# Antibody variants against a phage tail assembly protein

Target, a phage tail assembly protein (possibly a single domain of it): MARYDHEKLIEGLNNLTGFDFTKAELRVRREGDVMPDITFSKRFQAEIAAIALKESAKVLMTMPISDFAEMCAEVGVFLLRGSAEKKGLHLDNNAEELPSDLESAEA

Starting Fv, with the heavy (HC) and light (LC) chains each numbered sequentially: VH: QVQLVQSGAEVKKPGASVKVSCKASGYTFTDHAIQWVRQAPGQGLEWMGEIFPEVPLAEYTENFKDRVTMTRDTSTSTVYMELSSLRSEDTAVYYCARLGPLGYHYDALDVWGQGTLVTVSS VL: DIQMTQSPSSLSASVGDRVTITCGASENILSYLNWYQQKPGKAPKLLIYGASNLEDGVPSRFSGSGSGTDFTLTISSLQPEDFATYYCQNDLTNILTFGQGTKVEIK

The predicted pose of the binder on its target:
């Protein structure tokens, strides 16, 4: 697989619920992922993307590493954006205007 | 109309190989994985593995990984399952089935081939 | 792998009876369980997905319930065409596992 469809990903993410989140978490925890906050796991981010794109995570993992990393980062940012907005916080390591966030959104 | 059509019944001797075909129609062939499931006479369903035609990527269960090969031909929208070193206990009906998303939240084997009887006898 | 255990292995019932089949998972699979019907000499057919969602074209006398590890398929009023074997299947993981089947015979 060469690339993913960014617009399809965002559309799919907006259709997911907490049940999809829990499914993805259980799947990656069973595979041995011990990340304390699962939203930072690349494997988890790939599972969420697979649900949103109606694809297999295994197929998505065959993309070039830069496309895979970009996809995972978009999922990570999507999941954190609501929390940061609720607290009035901004993310670290962006343009000079962004204040620090207690959790990194690095991809 | 989404359809999976399999090749016909085969009679084989122990030690031989069999190659079963599964032709897909009515949907975009590369968008869905194809599963292979077998059923011995009077027994339940046993998953053998899967092929993702887009890559392709094939994965097999431990019981079959040393004897099974799954391939595809995108020009004919066909997947193949080849089982080697046949034994009498490999006598079964072999099904291909599509594992497709049902909306965003679920996956199921929503389309099945008609099955291919493989009989292994000396 | 997640083991799926069905009960009973077979049953006989009269037309019009309420029939209940159970499926137990060895681990929590949330509501990610599918049910299939297989008539003699035919391929399996999807009945229910996600524990309780009826596939299109399936009669409303079929229903599914349960979550976690305990699931139930119910036929509210058994019909002669319901003579078949019923299989549950784990839909949480990438490894497909089936129950051993429940054969329903009409008296």
């Amino acid at each position: 697989m060469a690339r993913y469809d960014h617009e399809k990903l965002i559309e799919g993410l907006n259709n997911l619920t907490g049940f999809d989140f829990t499914k993805a978490e259980l799947r990656v925890r069973r595979e041995g992922d011990v990340m304390p906050d699962i939203t930072f796991s690349k494997r988890f981010q790939a599972e969420i993307a697979a649900i949103a794109l109606k694809e297999s995570a295994k197929v998505l993992m065959t993309m070039p590493i830069s496309d895979f990393a970009e996809m995972c980062a978009e999922v990570g940012v999507f999941l954190l954006r609501g929390s940061a907005e609720k607290k009035g916080l901004h993310l670290d390591n962006n343009a000079e205007e962004l204040p620090s966030d207690l959790e990194s959104a690095e991809a | 109309q989404v359809q999976l059509v399999q090749s016909g019944a085969e009679v084989k001797k122990p030690g031989a190989s069999v190659k079963v075909s599964c032709k897909a129609s009515g949907y975009t062939f590369t968008d869905h994985a194809i599963q292979w499931v077998r059923q011995a006479p009077g027994q339940g369903l046993e998953w053998m593995g899967e092929i993702f035609p887009e890559v392709p990527l094939a994965e097999y269960t431990e019981n079959f990984k040393d004897r099974v090969t799954m391939t595809r031909d995108t020009s004919t929208s066909t997947v193949y399952m080849e089982l080697s070193s046949l034994r009498s206990e490999d006598t079964a009906v072999y099904y291909c089935a599509r594992l497709g998303p049902l909306g965003y939240h679920y996956d199921a084997l929503d389309v099945w081939g008609q099955g291919t009887l493989v009989t292994v006898s000396s | 792998d997640i083991q799926m255990t069905q009960s009973p292995s077979s049953l006989s019932a009269s037309v019009g009876d309420r029939v209940t089949i159970t499926c137990g998972a060895s681990e929590n699979i949330l509501s990610y369980l599918n049910w299939y019907q297989q008539k003699p000499g035919k391929a399996p057919k999807l009945l229910i997905y996600g524990a309780s969602n009826l596939e299109d074209g399936v009669p409303s006398r079929f229903s599914g319930s349960g979550s976690g590890t305990d699931f139930t398929l119910t036929i509210s009023s058994l019909q002669p065409e319901d003579f078949a074997t019923y299989y549950c299947q784990n839909d949480l993981t990438n490894i497909l596992t089936f129950g051993q089947g429940t054969k329903v015979e009409i008296k």

All structures and outcomes here are computed, so "stronger" and "weaker" reflect predicted interface scores rather than measured affinities.

1. HC E59P has a much lower predicted affinity than the starting design, our first reference. HC Glu59, in CDR-H2, lies against target Lys58 and forms a salt bridge with it. With proline there, the model cannot place the antibody with confidence. Proline removes the charge, shortens the reach and constrains the backbone, and any of these could be responsible. Glu59 stays.

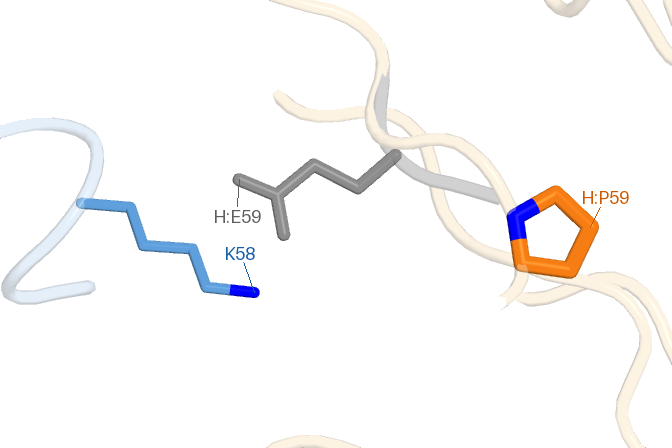
HC E59P laid onto the earlier pose near target Lys58, with the old side chain in gray, the new one in orange and target residues in blue. Only one of the repeated predictions is pictured each time, with dashes for its possible hydrogen bonds; the text counts only contacts that most of the models share.

2. LC S31I is expected to be a stronger binder than the reference. LC Ser31, in CDR-L1, has no consistent contact with the target, whereas isoleucine reaches target Phe19. A branched hydrocarbon suits an aromatic ring, and that new packing probably outweighs the loss of contact between LC Asn94 and target Lys58. This variant becomes the reference.

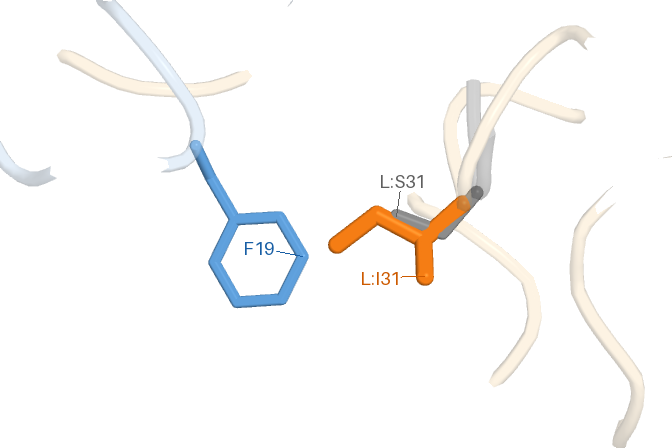
LC S31I beside target Phe19.

3. HC G103F is far inferior by the score. HC Gly103, in CDR-H3, only grazes target Lys54, and the phenylalanine finds no stable partner. Its neighbors gain contacts: HC Tyr104 hydrogen-bonds to target Asn15 and meets Ile51, and HC His105 reaches target Phe19. Meanwhile LC Leu92 loses target Lys23. These shifts do not explain so large a drop, though the loop may need glycine's backbone freedom. The change is dropped.

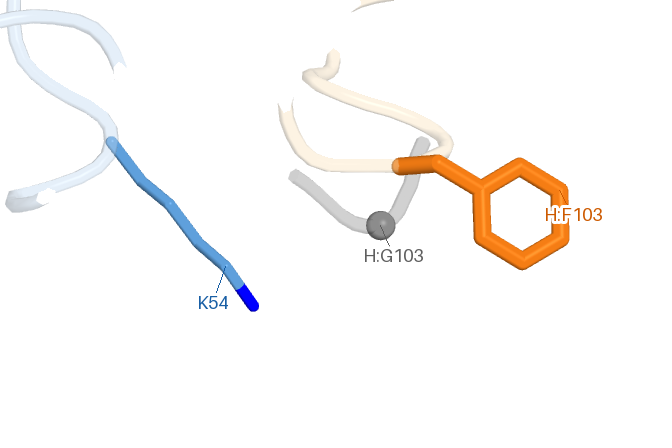
HC G103F near target Lys54.

4. With HC Y104T and LC I31Y/N94Y together, predicted affinity is much lower. In the reference, HC Tyr104 rests against target Gly12, Asn15, Leu16, Ala52 and Lys54, LC Ile31 lies on target Phe19, and LC Asn94 just brushes target Arg27 and Glu47. The variant has no reliable pose. Threonine seems too short to replace the tyrosine ring, but the new LC tyrosines could also crowd the interface, so blame cannot be assigned. None of the changes is kept.

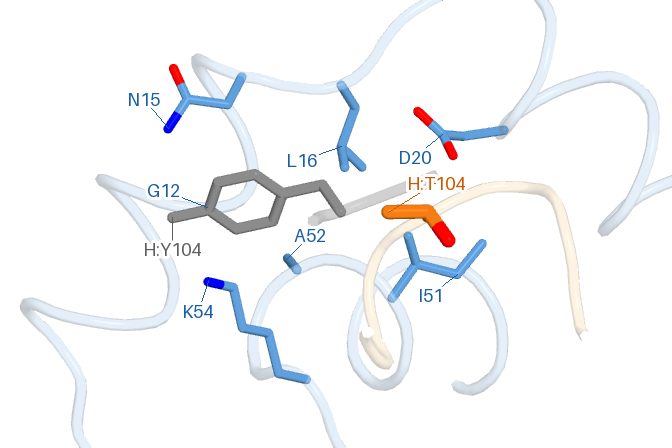
HC Y104T with target Gly12, Asn15, Leu16, Asp20, Ile51, Ala52 and Lys54.

5. HC Y104H, on its own, is expected to be a much weaker binder. Histidine keeps only a faint contact with target Lys54 and gives up the rest of the tyrosine's site. A new contact between HC Val55 and target Met1 does not compensate. The smaller, more polar ring probably covers the surface around target Leu16 and Ala52 poorly, and the reference keeps Tyr104.

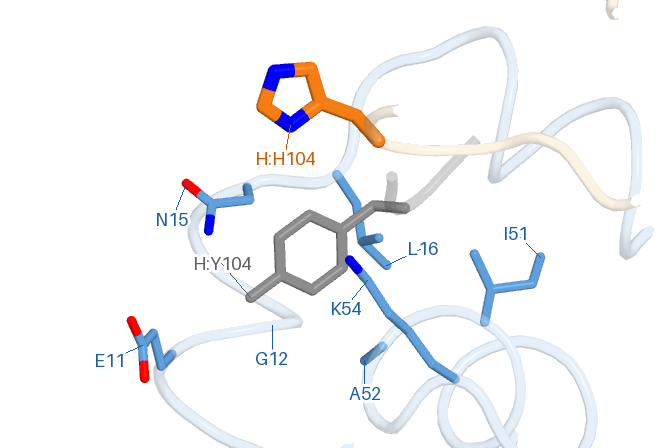
HC Y104H with target Glu11, Gly12, Asn15, Leu16, Ile51, Ala52 and Lys54.

6. The score rates LC L30Y as far inferior to the reference. LC Leu30, in CDR-L1, sits against Thr22 and Leu26 on a target helix, and tyrosine touches the same residues. The variant even adds a salt bridge from LC Asp91 to target Lys23 and a contact from HC His105 to target Thr17. The contacts therefore leave the result unexplained. One possibility is that a long, flat ring fits this spot less comfortably than leucine, which is retained.

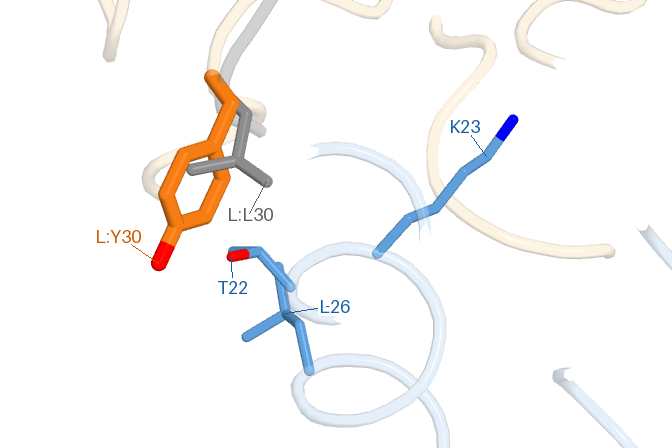
LC L30Y against target Thr22, Lys23 and Leu26.

7. Predicted affinity is much lower for HC Y104E. Of the tyrosine's partners on the target, glutamate keeps only Asn15, losing Gly12, Leu16, Ala52 and Lys54. Although a lysine is nearby, no salt bridge forms. A carboxylate is costly to pull out of water and offers no broad face for packing, which likely makes it a poor match here. The reference is unchanged.

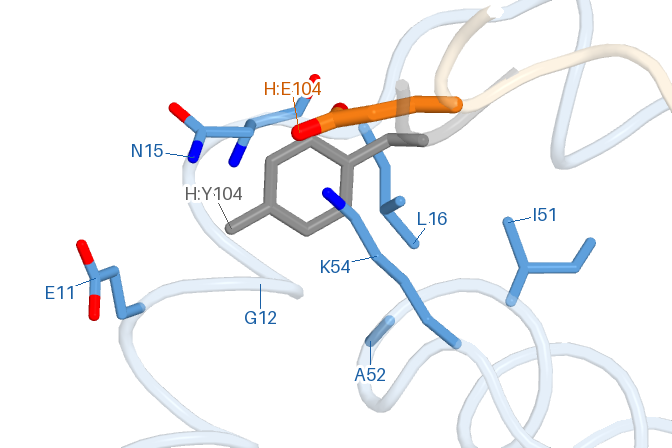
HC Y104E with target Glu11, Gly12, Asn15, Leu16, Ile51, Ala52 and Lys54.

8. LC L30R/L92I/T93S is expected to bind far more weakly. In the reference, LC Leu30 and Leu92 share target Leu26. LC Leu92, in CDR-L3, also meets target Lys23 and makes a backbone hydrogen bond to Arg27, while LC Thr93 lies against target Arg30. The variant cannot be docked with confidence. It brings a positive charge toward an already basic helix, moves a branch closer to the backbone and removes a methyl group. Their separate effects are unknown, and all are discarded.

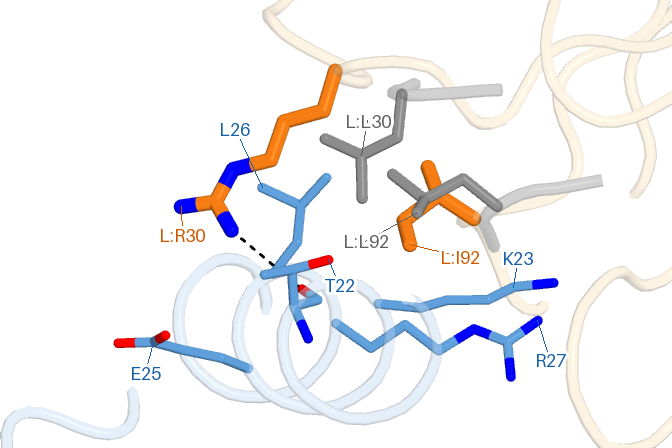
LC L92I and L30R near target Thr22, Lys23, Glu25, Leu26 and Arg27.

9. HC Y104F is inferior by the score, though less severely than histidine or glutamate. Phenylalanine preserves the packing on target Gly12, Asn15, Leu16 and Lys54 but no longer reaches Ala52. This suggests that the six-membered ring does much of the work and that tyrosine's hydroxyl completes the fit. The hydroxyl has no modelled hydrogen bond in the reference, so its benefit may simply be reach. Tyr104 stays.

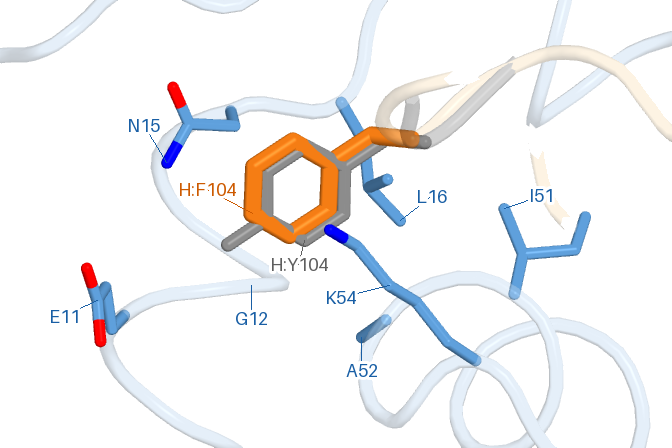
HC Y104F with target Glu11, Gly12, Asn15, Leu16, Ile51, Ala52 and Lys54.

10. Combining HC Y104F with LC L30V/L92I gives a much lower predicted affinity. No dependable pose remains for comparison with the reference, where HC Tyr104 covers the site around target Leu16 and both LC leucines meet target Leu26. Since HC Y104F alone is less damaging, the LC changes probably add to the loss. Valine and isoleucine are hydrophobic too, but they branch nearer the backbone and may not reproduce leucine's fit. The set is dropped.

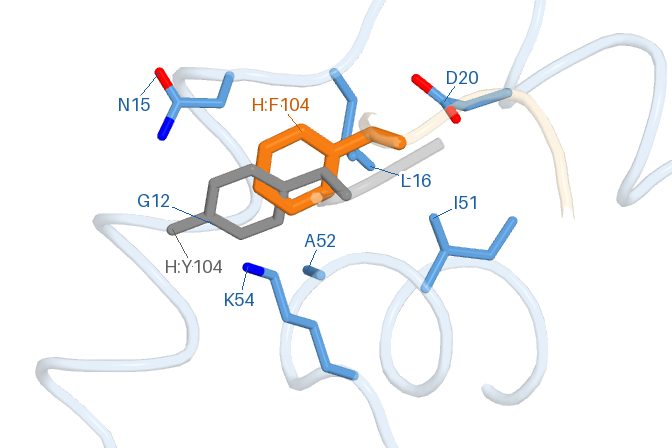
HC Y104F with target Gly12, Asn15, Leu16, Asp20, Ile51, Ala52 and Lys54.

11. LC L92F is expected to be a much weaker binder than the reference. Phenylalanine keeps the leucine's contacts with target Lys23 and Leu26 and the backbone hydrogen bond to Arg27, and it now packs against Arg27 as well. Next door, however, LC Thr93 loses target Arg30. The bulkier ring may nudge CDR-L3 out of position, although the contacts only partly account for a drop this large. Leu92 is kept.

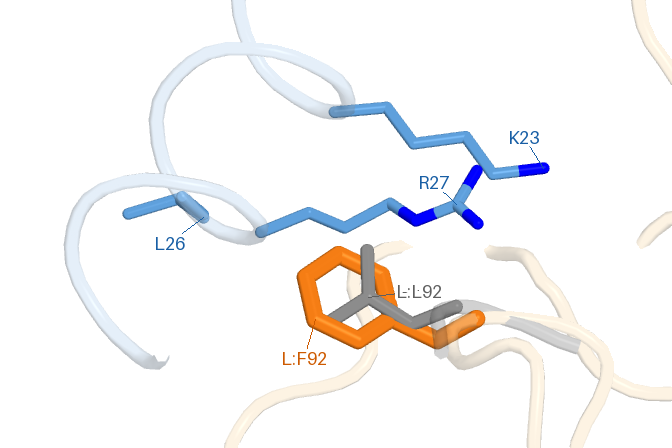
LC L92F against target Lys23, Leu26 and Arg27.

12. For HC F52P, predicted affinity is lower. HC Phe52, in CDR-H2, lies across target Ser56 and Val59, where a loop leads into a helix. Proline only skims Val59, and HC Glu59 also stops packing against target Lys58. The small ring probably leaves this surface uncovered and may reshape the CDR, so the reference keeps Phe52.

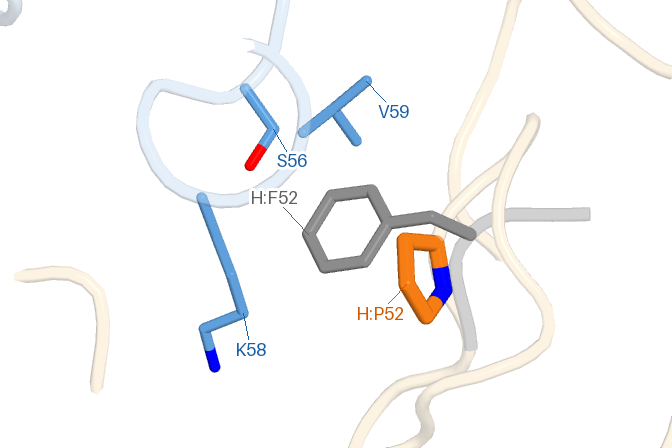
HC F52P near target Ser56, Lys58 and Val59.

13. HC E54K is superior by the score. HC Glu54, in CDR-H2, holds a negative charge close to Glu55 in a target loop. Lysine replaces that like-charge pairing with a salt bridge to the same residue. Turning repulsion into attraction is the likely reason for the gain, especially as no other contacts change. This variant, which also carries LC Ile31, is the new reference.

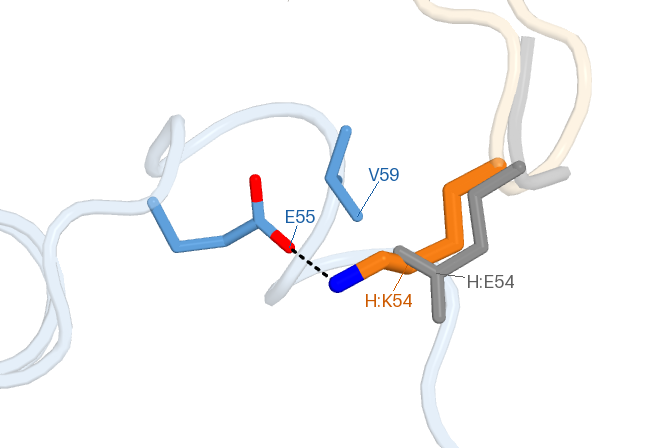
HC E54K near target Glu55 and Val59.

14. HC P101R with LC I31S/N94D has a higher predicted affinity and becomes the reference. HC Pro101, in CDR-H3, simply rests on target Lys54. Arginine keeps that contact, hydrogen-bonds to the Lys54 backbone and extends along target Glu55. LC Asn94, in CDR-L3, only brushes target Arg27, Glu47 and Lys58, whereas aspartate forms salt bridges to Arg27 and Lys58 and packs against the latter, at the price of sitting near target Glu31.

Returning to LC Ser31 gives up the packing on target Phe19. Elsewhere, HC Glu59 loses its salt bridge to target Lys58, and LC Leu92 trades packing on target Lys23 for Arg27. The new polar contacts plausibly outweigh the losses, but no single change can be credited.

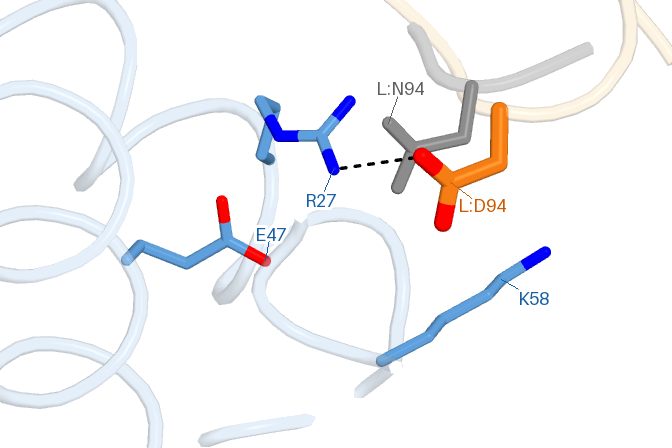
LC N94D among target Arg27, Glu47 and Lys58.

15. HC F52Y with LC L30F/Y32K is far inferior by the score. HC Tyr52 keeps the packing on target Ser56 and Val59 and adds a hydrogen bond to Ser56. LC Phe30 touches target Thr22, Lys23 and Leu26, as the leucine does. LC Lys32 still lies against target Lys23, but now puts one positive charge beside another.

HC Glu59 regains its salt bridge to target Lys58 and HC Tyr104 reaches target Ile51, while packing is lost between HC His105 and target Asp20 and between LC Leu92 and target Arg27. Repulsion is one suspect. The ring at LC 30 is another, given the result for tyrosine there. Neither is isolated, and none of the changes is kept.

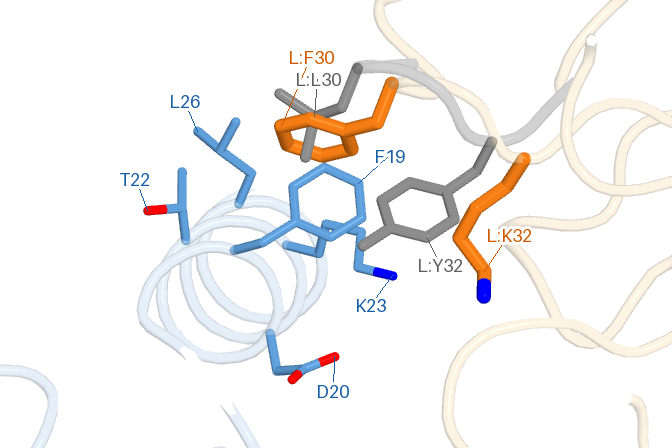
LC L30F and Y32K near target Phe19, Asp20, Thr22, Lys23 and Leu26.

The best design overall is variant 14, which differs from the start by HC E54K/P101R and LC N94D and has a confidently modelled interface and a much higher predicted affinity: VH: QVQLVQSGAEVKKPGASVKVSCKASGYTFTDHAIQWVRQAPGQGLEWMGEIFPKVPLAEYTENFKDRVTMTRDTSTSTVYMELSSLRSEDTAVYYCARLGRLGYHYDALDVWGQGTLVTVSS VL: DIQMTQSPSSLSASVGDRVTITCGASENILSYLNWYQQKPGKAPKLLIYGASNLEDGVPSRFSGSGSGTDFTLTISSLQPEDFATYYCQNDLTDILTFGQGTKVEIK

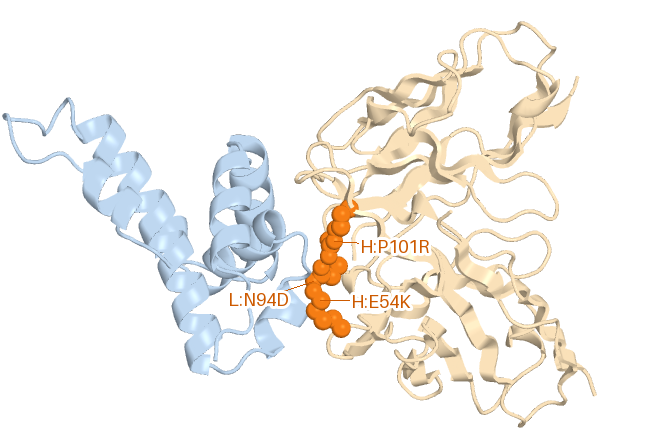
The final complex, with the target in pale blue, the binder in pale orange and the side chains that differ from the start as orange spheres.

For this target, the predictions favor matching the local charges while preserving the shapes that already pack well. Lysine at HC 54, opposite target Glu55, is the clearest case. Arginine at HC 101, along target Lys54 and Glu55, and aspartate at LC 94, between target Arg27 and Lys58, are favored as part of a combination. The best design also retains HC Glu59 against target Lys58, HC His105 hydrogen-bonded to target Asp20, and LC Glu27 paired with target Arg30.

For packing, the predictions favor tyrosine at HC 104 over the site around target Leu16 and Ala52, an aromatic ring at HC 52 on target Ser56 and Val59, and leucines at LC 30 and 92 around target Leu26. Isoleucine at LC 31 helps by the score when tried alone, but the best design does without it.

The predictions argue against proline at HC 52 or 59, phenylalanine in place of HC Gly103, smaller or charged residues at HC 104, and aromatic rings at LC 30 or 92. Positive charge facing the target's Lys23 helix also looks risky, though it appears only in combinations. Extra contacts alone are a poor guide, since several variants gain them and are still expected to bind much more weakly.